Client: My target is an mRNA interferase from Holophagaceae: MTSDFQKCSRGEIWLLDWNPRRGSEQGGFRPGLIIQSDLGNHAEGARTTVVVPLTTQGRAYAFYVPIPKGKENGLPADSWANATQIFTVDKSRLTKRLGKATPVQMKALAEALSAVLDF

The starting antibody Fv, numbered sequentially along each chain, is: VH: EVQLQQSGPGLVKPSQTLSLTCAISGDSNTGAIILYNWIRQSPSRGLEWLGRTLAYNSDNNDYAVSVKSRITINPDTSKNQFSLQLNSVTPEDTAVYYCARLAFSYGPNDTYFAFDVWGQGTMVTVSS VL: QAVVTQPASVSGSPGQSITISCTGTSSDGGRFNYVSWYQQHPGKAPKLIIYEDSKRPSGISYRFSGSKSGNTASLTISGLQAEDEANYYCSSYSTLVSFGGGTKVTVL

Folding the sequences together gives this model.
Amino acid sequence: MTSDFQKCSRGEIWLLDWNPRRGSEQGGFRPGLIIQSDLGNHAEGARTTVVVPLTTQGRAYAFYVPIPKGKENGLPADSWANATQIFTVDKSRLTKRLGKATPVQMKALAEALSAVLDF
Amino acid sequence: EVQLQQSGPGLVKPSQTLSLTCAISGDSNTGAIILYNWIRQSPSRGLEWLGRTLAYNSDNNDYAVSVKSRITINPDTSKNQFSLQLNSVTPEDTAVYYCARLAFSYGPNDTYFAFDVWGQGTMVTVSS
Amino acid sequence: QAVVTQPASVSGSPGQSITISCTGTSSDGGRFNYVSWYQQHPGKAPKLIIYEDSKRPSGISYRFSGSKSGNTASLTISGLQAEDEANYYCSSYSTLVSFGGGTKVTVL
Repeated sequence: MTSDFQKCSRGEIWLLDWNPRRGSEQGGFRPGLIIQSDLGNHAEGARTTVVVPLTTQGRAYAFYVPIPKGKENGLPADSWANATQIFTVDKSRLTKRLGKATPVQMKALAEALSAVLDF
Repeated sequence: EVQLQQSGPGLVKPSQTLSLTCAISGDSNTGAIILYNWIRQSPSRGLEWLGRTLAYNSDNNDYAVSVKSRITINPDTSKNQFSLQLNSVTPEDTAVYYCARLAFSYGPNDTYFAFDVWGQGTMVTVSS
Repeated sequence: QAVVTQPASVSGSPGQSITISCTGTSSDGGRFNYVSWYQQHPGKAPKLIIYEDSKRPSGISYRFSGSKSGNTASLTISGLQAEDEANYYCSSYSTLVSFGGGTKVTVL
């Protein structure tokens, strides 16, 4: 099996291929933040994980969680995690691990996701 | 203006370690995710990607399956350099070795996804 | 990683247009995305001429154009000139990098 770099963990930020496959205008390679629990991420044979996209087009909006650029997260620009967009992705879309979000950022994101999903 | 300048010996004996260095000049890490790569070229196999390191956070290198057990790429951000070590070489490792830059823009617009800057190449011969 | 196939050679006369194909397979789970093309003259490093299927970097002649349909990408060189005689490589980038075997272009 060729799962050499598909090991991923909650809180990690990865460069993902978001390609929709029908055009080259959109999709490109953009960071995403892994929100799935490690019980799911590390399950034997698990082929998918759950991510939220990062964007540089952040706003003063309740469901956008700031992730400022830094060495530990590997981001080249200040970003926001968009809690309104939750994606299940095949692990083959995980191109390169960039780093990880802080525990404080992950707690803020968990709160935003709970509000979006009315939990 | 980004430039990659290679250095290292051109002759290596079988079973020894091939070591090359690539010096980076003119590169800024503004708004881009940058990966530095090693690629080799031989008449029998053409262009062959060997591995890469991330310019900003280098704890997590990727290597081609064909060389994974023998290769190490070592970034040195303090010297703006990265190196290739290939252990236990055989004559099949004879090739021109290139370092190359791959960059992805991160913003509202284009994703740039290509080897846009290459080193000059180093011919490495593995022979007794 | 994806298998990427190119013809070994293509030839044309000065002034003509030629097309080089590049075909990828996804049968092993690899993807054929974001195709780039490189020109390599003897003794020189490869030079990027097309990226993201059809975009030209600054300084590359508009005689070079790229396109992609399904799992086949094409490089077209119009107004063929003697200096276009070189090897041309396509590549696909998804999770890992795959290069085609190269196409030698001969100007007759």

How does it sit?

Consultant: Every structure and outcome here is a computed prediction, not a measurement. Heavy-chain CDR-H2 lies along target T95 to L98. In CDR-H3, F104 covers target L15 and F29, while Y106 nestles among target P31, T56 and P76. Light-chain CDR-L1 meets target D17 and S92, and CDR-L3 rests against target F29 and T95.

Client: What does heavy-chain S105A do?

Consultant: Predicted binding is stronger, and this mutant becomes the working design. Both serine and alanine only graze target F29 from CDR-H3, so the contacts don't explain the gain.

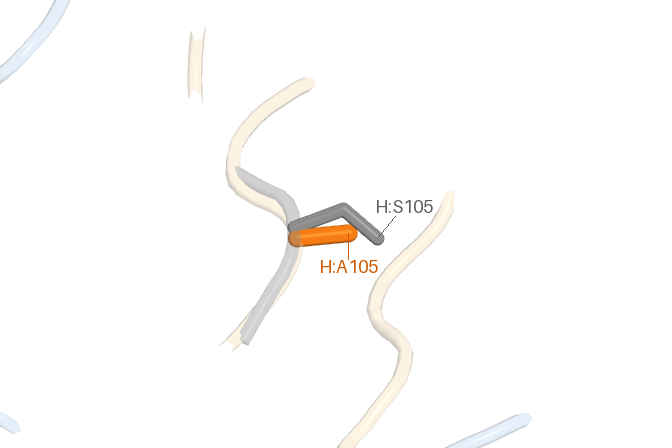
Heavy-chain S105A, with the old side chain gray and the new orange; target residues, blue in close-ups, are too distant to appear here. Only one of the repeated predictions is pictured each time, with dashes for its possible hydrogen bonds; the text counts only contacts that most of the models share.

Client: And heavy-chain A105N?

Consultant: It is inferior by the score. Asparagine finds no lasting partner, and neighboring Y106 loses contact with target A77, so a larger side chain may disturb the loop.

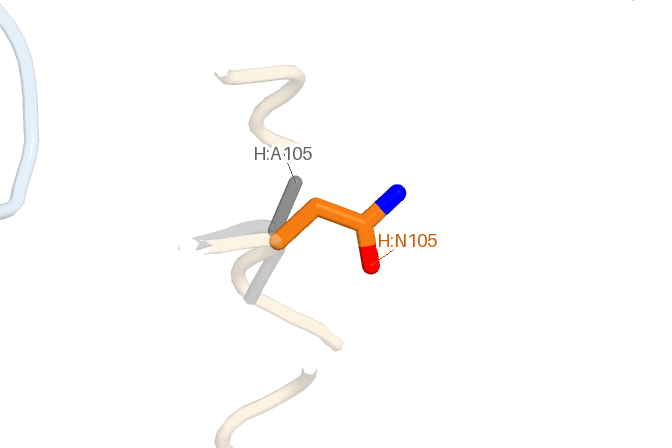
Heavy-chain A105N, with no target residue near enough to draw.

Client: How about light-chain Y93R?

Consultant: Predicted binding is weaker. This CDR-L3 residue trades packing against target F29 and T95 for a salt bridge to target D17. The charge pair apparently cannot replace the ring.

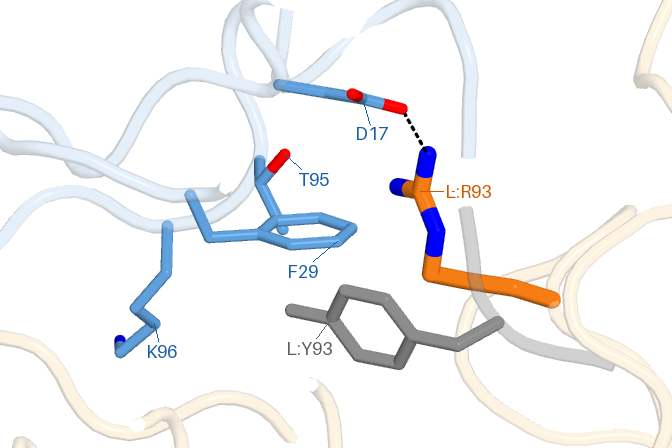
Light-chain Y93R with target D17, F29, T95 and K96.

Client: What about heavy-chain N60D?

Consultant: Predicted binding is far weaker. Aspartate gains a salt bridge to target R97 but loses this CDR-H2 asparagine's hydrogen bonds to the backbone of target R97 and L98. An amide can donate hydrogen bonds and a carboxylate cannot, which probably matters here.

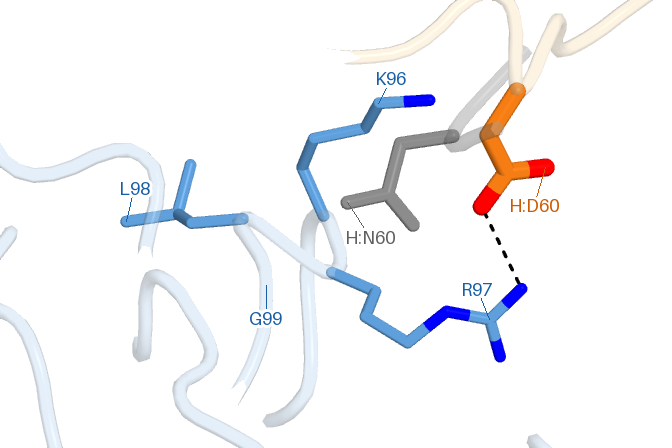
Heavy-chain N60D with target K96, R97 and L98.

Client: And heavy-chain N57S?

Consultant: This mutant is superior by the score and is carried forward. A hydrogen bond to the target L98 backbone goes, but heavy-chain S58 now pairs backbone to backbone with target K71. The smaller serine may let CDR-H2 settle against that loop.

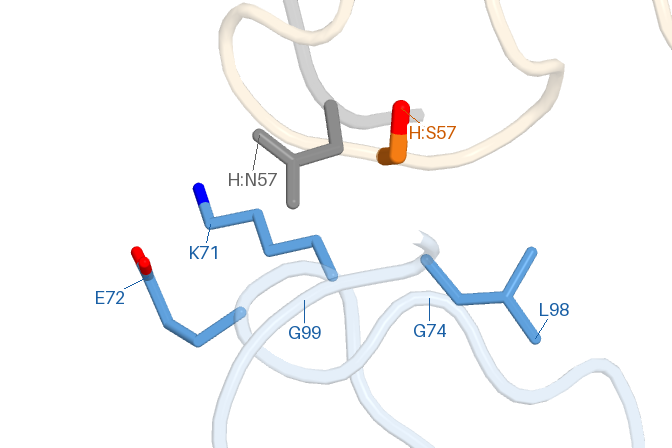
Heavy-chain N57S with target K71, E72, G74 and L98.

Client: What comes of heavy-chain A32Q + light-chain G29H + light-chain Y93F?

Consultant: Stronger predicted binding, so all three join the working design. Heavy-chain position 32 still just brushes target P76, and light-chain position 29 still lacks a steady contact. Where tyrosine was touching target F29, phenylalanine reaches target L15, F29, T95 and K96. Shedding the hydroxyl plausibly suits this largely nonpolar patch, though no mutation can be credited alone.

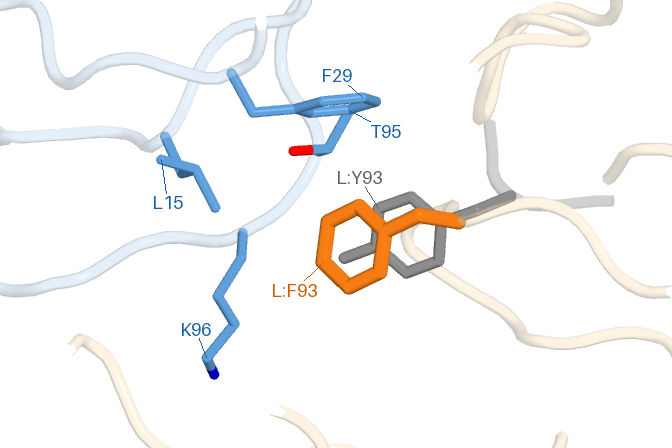
Light-chain Y93F with target L15, F29, T95 and K96.

Client: And heavy-chain L35A + heavy-chain S58H + light-chain D28N?

Consultant: It is far inferior by the score, and no reliable pose emerges. In the working design, heavy-chain L35 leans on target K96, heavy-chain S58 hydrogen-bonds to target K71 and E72, and light-chain D28 forms a salt bridge with target R47. Which change does the harm is unclear.

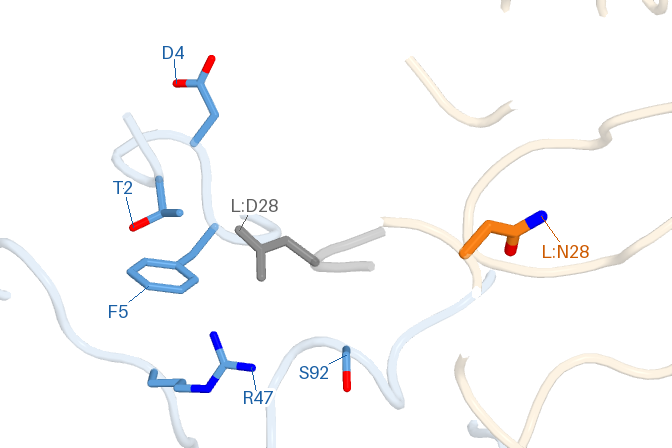
Light-chain D28N, laid onto the earlier pose, with target D4, F5 and R47.

Client: How does heavy-chain Y106L fare?

Consultant: Predicted binding weakens. Leucine keeps target P31 and P76 but loses target T56, A77 and the hydrogen bond to target S79, and the pose moves. This site seems to need tyrosine's reach and polar tip.

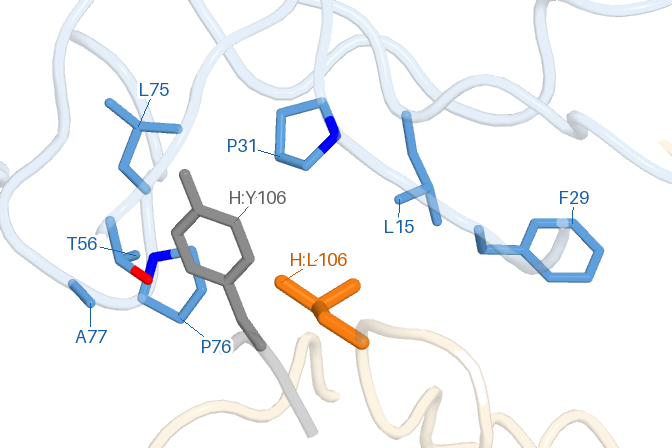
Heavy-chain Y106L with target P31, T56, P76 and A77.

Client: And heavy-chain Y56V?

Consultant: By the score, it is inferior. Tyrosine only skims target K71, whereas valine packs against target G74, but heavy-chain S58 loses its backbone bond to target K71. A beta-branched residue may reshape CDR-H2.

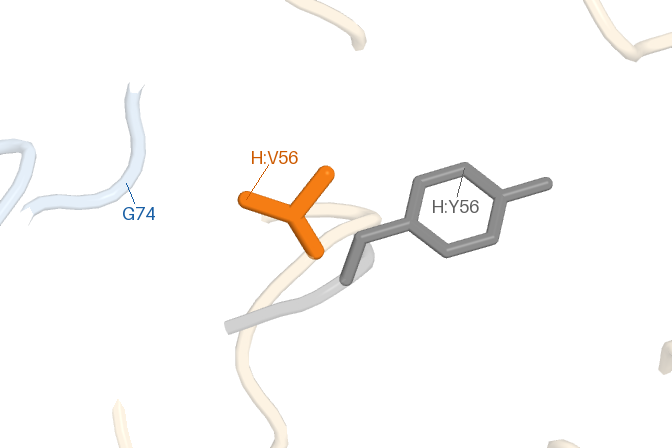
Heavy-chain Y56V with target G74.

Client: What about heavy-chain Y106P?

Consultant: Predicted binding is much weaker. Tyrosine's packing and its bond to target S79 give way to a glancing contact with target F29, and the antibody shifts. Proline probably both empties the site and constrains CDR-H3.

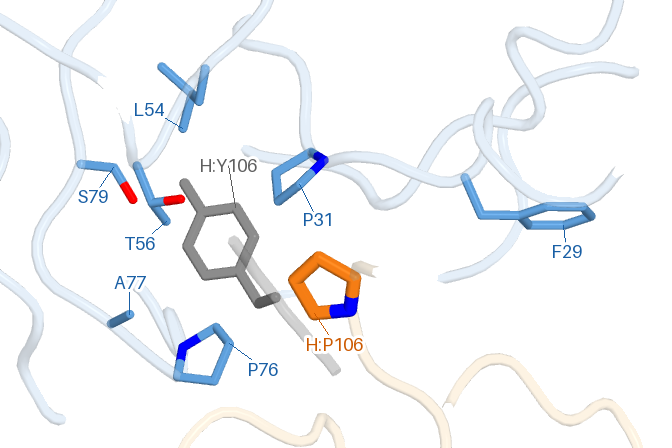
Heavy-chain Y106P with target F29, P31, T56, P76 and S79.

Client: And light-chain S27R?

Consultant: Predicted binding is about the same, so the working design stands. Serine is barely in reach of target S92 and arginine holds no steady contact, consistent with a peripheral CDR-L1 position.

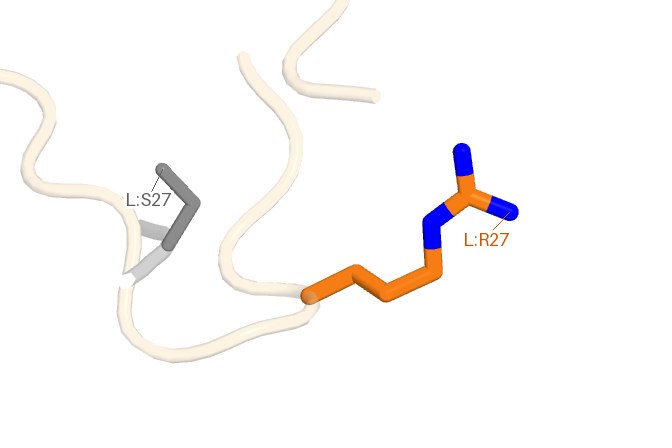
Light-chain S27R, with the old binder laid onto the new pose and no target residue near enough to draw.

Client: What happens with heavy-chain S58L + heavy-chain Y106L + light-chain R31A?

Consultant: This mutant is far inferior by the score. Heavy-chain L58 keeps the backbone bond to target K71 but not the bond to target E72, and heavy-chain L106 again loses target S79. Light-chain A31 gives up arginine's contacts with target D17, S92 and R93, and the pose changes. The drop exceeds that of Y106L alone, suggesting that one or both other mutations add to it.

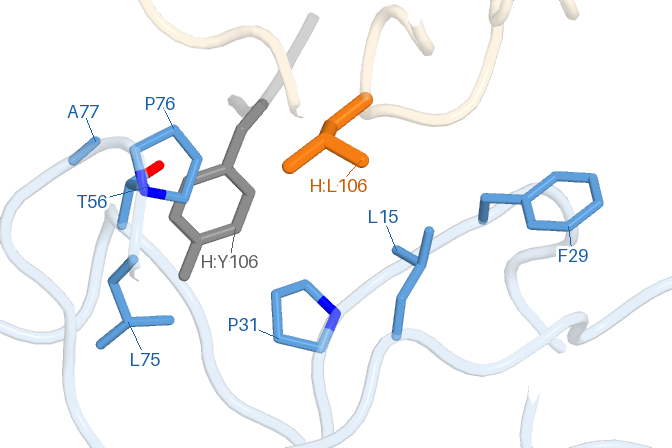
Heavy-chain Y106L in the combined mutant, with target F29, P31 and P76.

Client: And heavy-chain L54G + light-chain S94P + light-chain T95V?

Consultant: Far weaker binding is predicted. Glycine removes heavy-chain L54's nonpolar contact with target L98. Light-chain P94 picks up target F29, but light-chain V95 no longer rests on target T95. Lost packing and altered loop flexibility could both contribute.

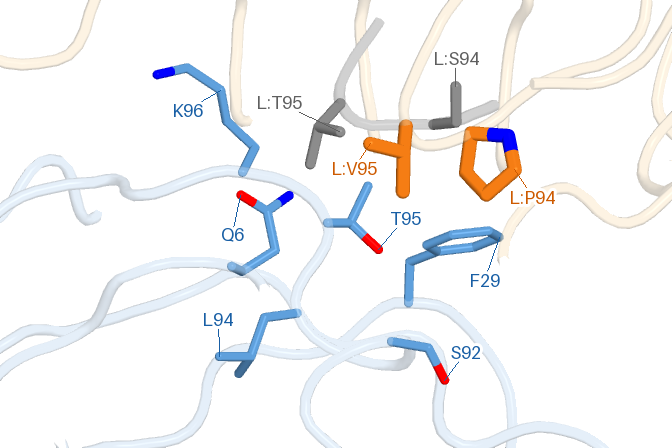
Light-chain S94P + T95V with target Q6, F29, L94 and T95.

Client: How about heavy-chain N60L?

Consultant: It comes out inferior by the score. Leucine lies against target R97 and L98, but its side chain cannot hydrogen-bond to their backbone. As with aspartate, losing the amide is the likely cost.

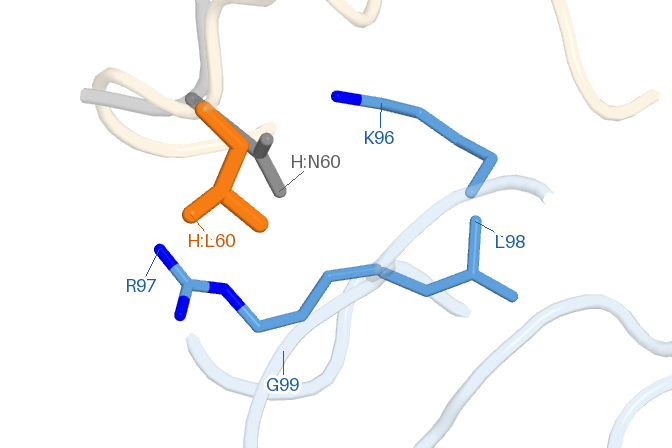
Heavy-chain N60L with target K96, R97 and L98.

Client: And heavy-chain I33V + light-chain S27D + light-chain D28Y?

Consultant: Predicted binding is weaker. Heavy-chain V33 retains target P76 and L98, and light-chain D27 has no stable partner. Light-chain Y28 exchanges the salt bridge to target R47 for packing with target F5 and D90, a plausible cause, though not an isolated one.

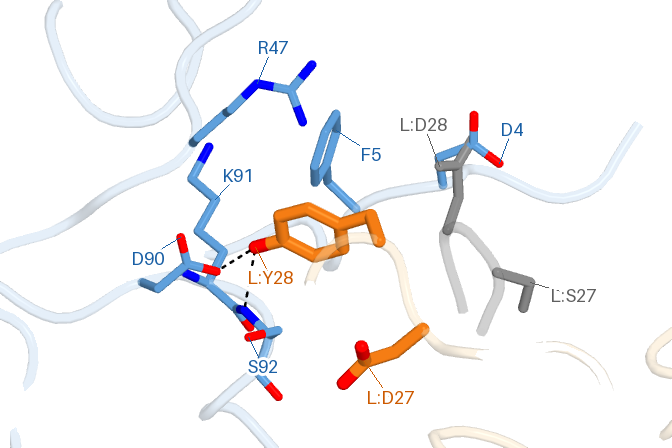
Light-chain S27D + D28Y with target F5, R47 and D90, the old binder laid onto the new pose.

Client: What does light-chain R31G do?

Consultant: It makes predicted binding far weaker. Arginine lies across target D17, S92 and R93 and hydrogen-bonds to that serine; glycine does neither. Light-chain N33 also loses target D17, and the pose moves. Arginine appears to anchor CDR-L1 despite the like charge of target R93.

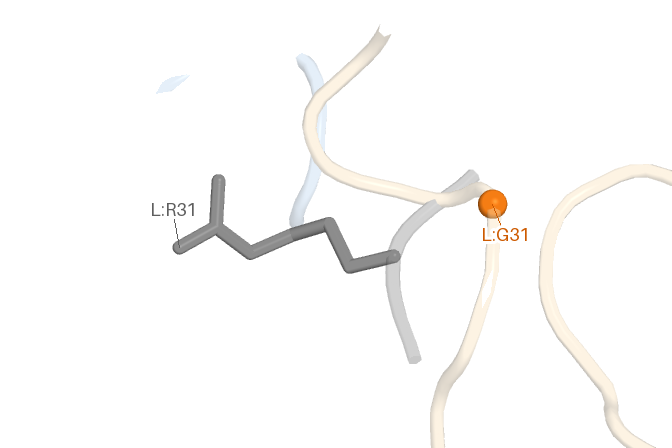
Light-chain R31G, with the old binder laid onto the new pose and no target residue near enough to draw.

Client: And heavy-chain I33L + heavy-chain Y106F + light-chain R31Y?

Consultant: By the score, it is far inferior. Heavy-chain L33 swaps target P76 for target L15, and heavy-chain F106 keeps both target prolines but loses target T56, A77 and S79. Light-chain Y31 abandons arginine's contacts and merely grazes target N19. The blame cannot be apportioned.

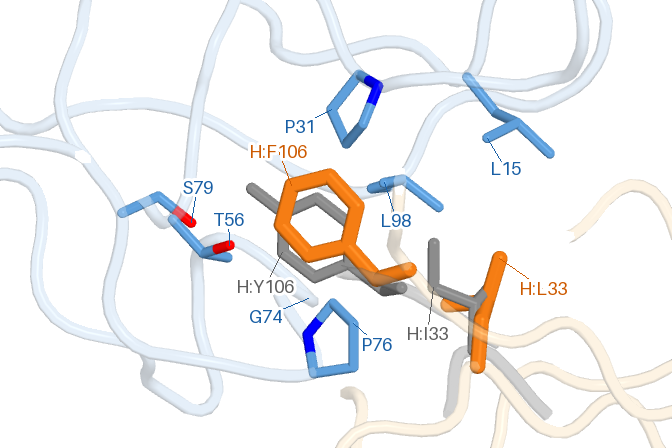
Heavy-chain I33L + Y106F with target L15, P31, P76, S79 and L98.

Client: Which design is best overall?

Consultant: The one carrying heavy-chain A32Q + N57S + S105A and light-chain G29H + Y93F. Its predicted binding is far stronger than the starting design's, with a confidently modelled interface. Its sequence is: VH: EVQLQQSGPGLVKPSQTLSLTCAISGDSNTGQIILYNWIRQSPSRGLEWLGRTLAYSSDNNDYAVSVKSRITINPDTSKNQFSLQLNSVTPEDTAVYYCARLAFAYGPNDTYFAFDVWGQGTMVTVSS VL: QAVVTQPASVSGSPGQSITISCTGTSSDHGRFNYVSWYQQHPGKAPKLIIYEDSKRPSGISYRFSGSKSGNTASLTISGLQAEDEANYYCSSFSTLVSFGGGTKVTVL

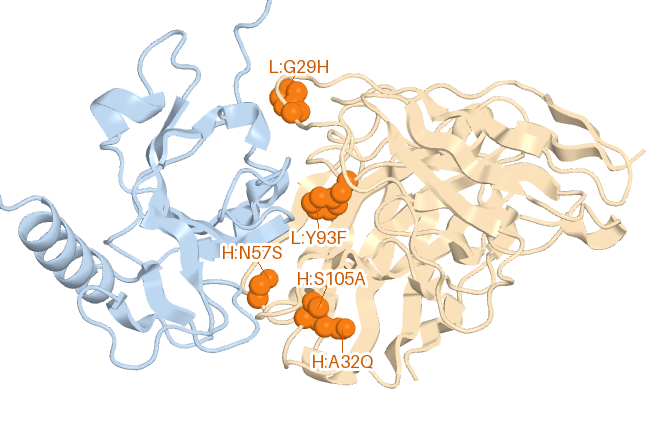
The final complex, with the target pale blue, the binder pale orange and side chains that differ from the start as orange spheres.

Client: So what does this target want from a binder?

Consultant: The predictions favor aromatic rings on its nonpolar patches. That means tyrosine at heavy-chain 106, spanning target P31, P76 and S79, and a ring at light-chain 93 against target F29, phenylalanine in the best design. Around these, they favor asparagine at heavy-chain 60 for the target R97 and L98 backbone, and arginine at light-chain 31 beside target D17 and S92.

Small residues suit heavy-chain 57 and 105, and tyrosine is preferred to valine at heavy-chain 56, although all three make little direct contact. Heavy-chain L35, L54 and S58 and light-chain D28 look worth keeping, but that evidence comes only from combined mutants.

Avoid shrinking heavy-chain Y106 or light-chain R31, and avoid trading ring packing or backbone hydrogen bonds for a new salt bridge: both such trades weaken predicted binding here.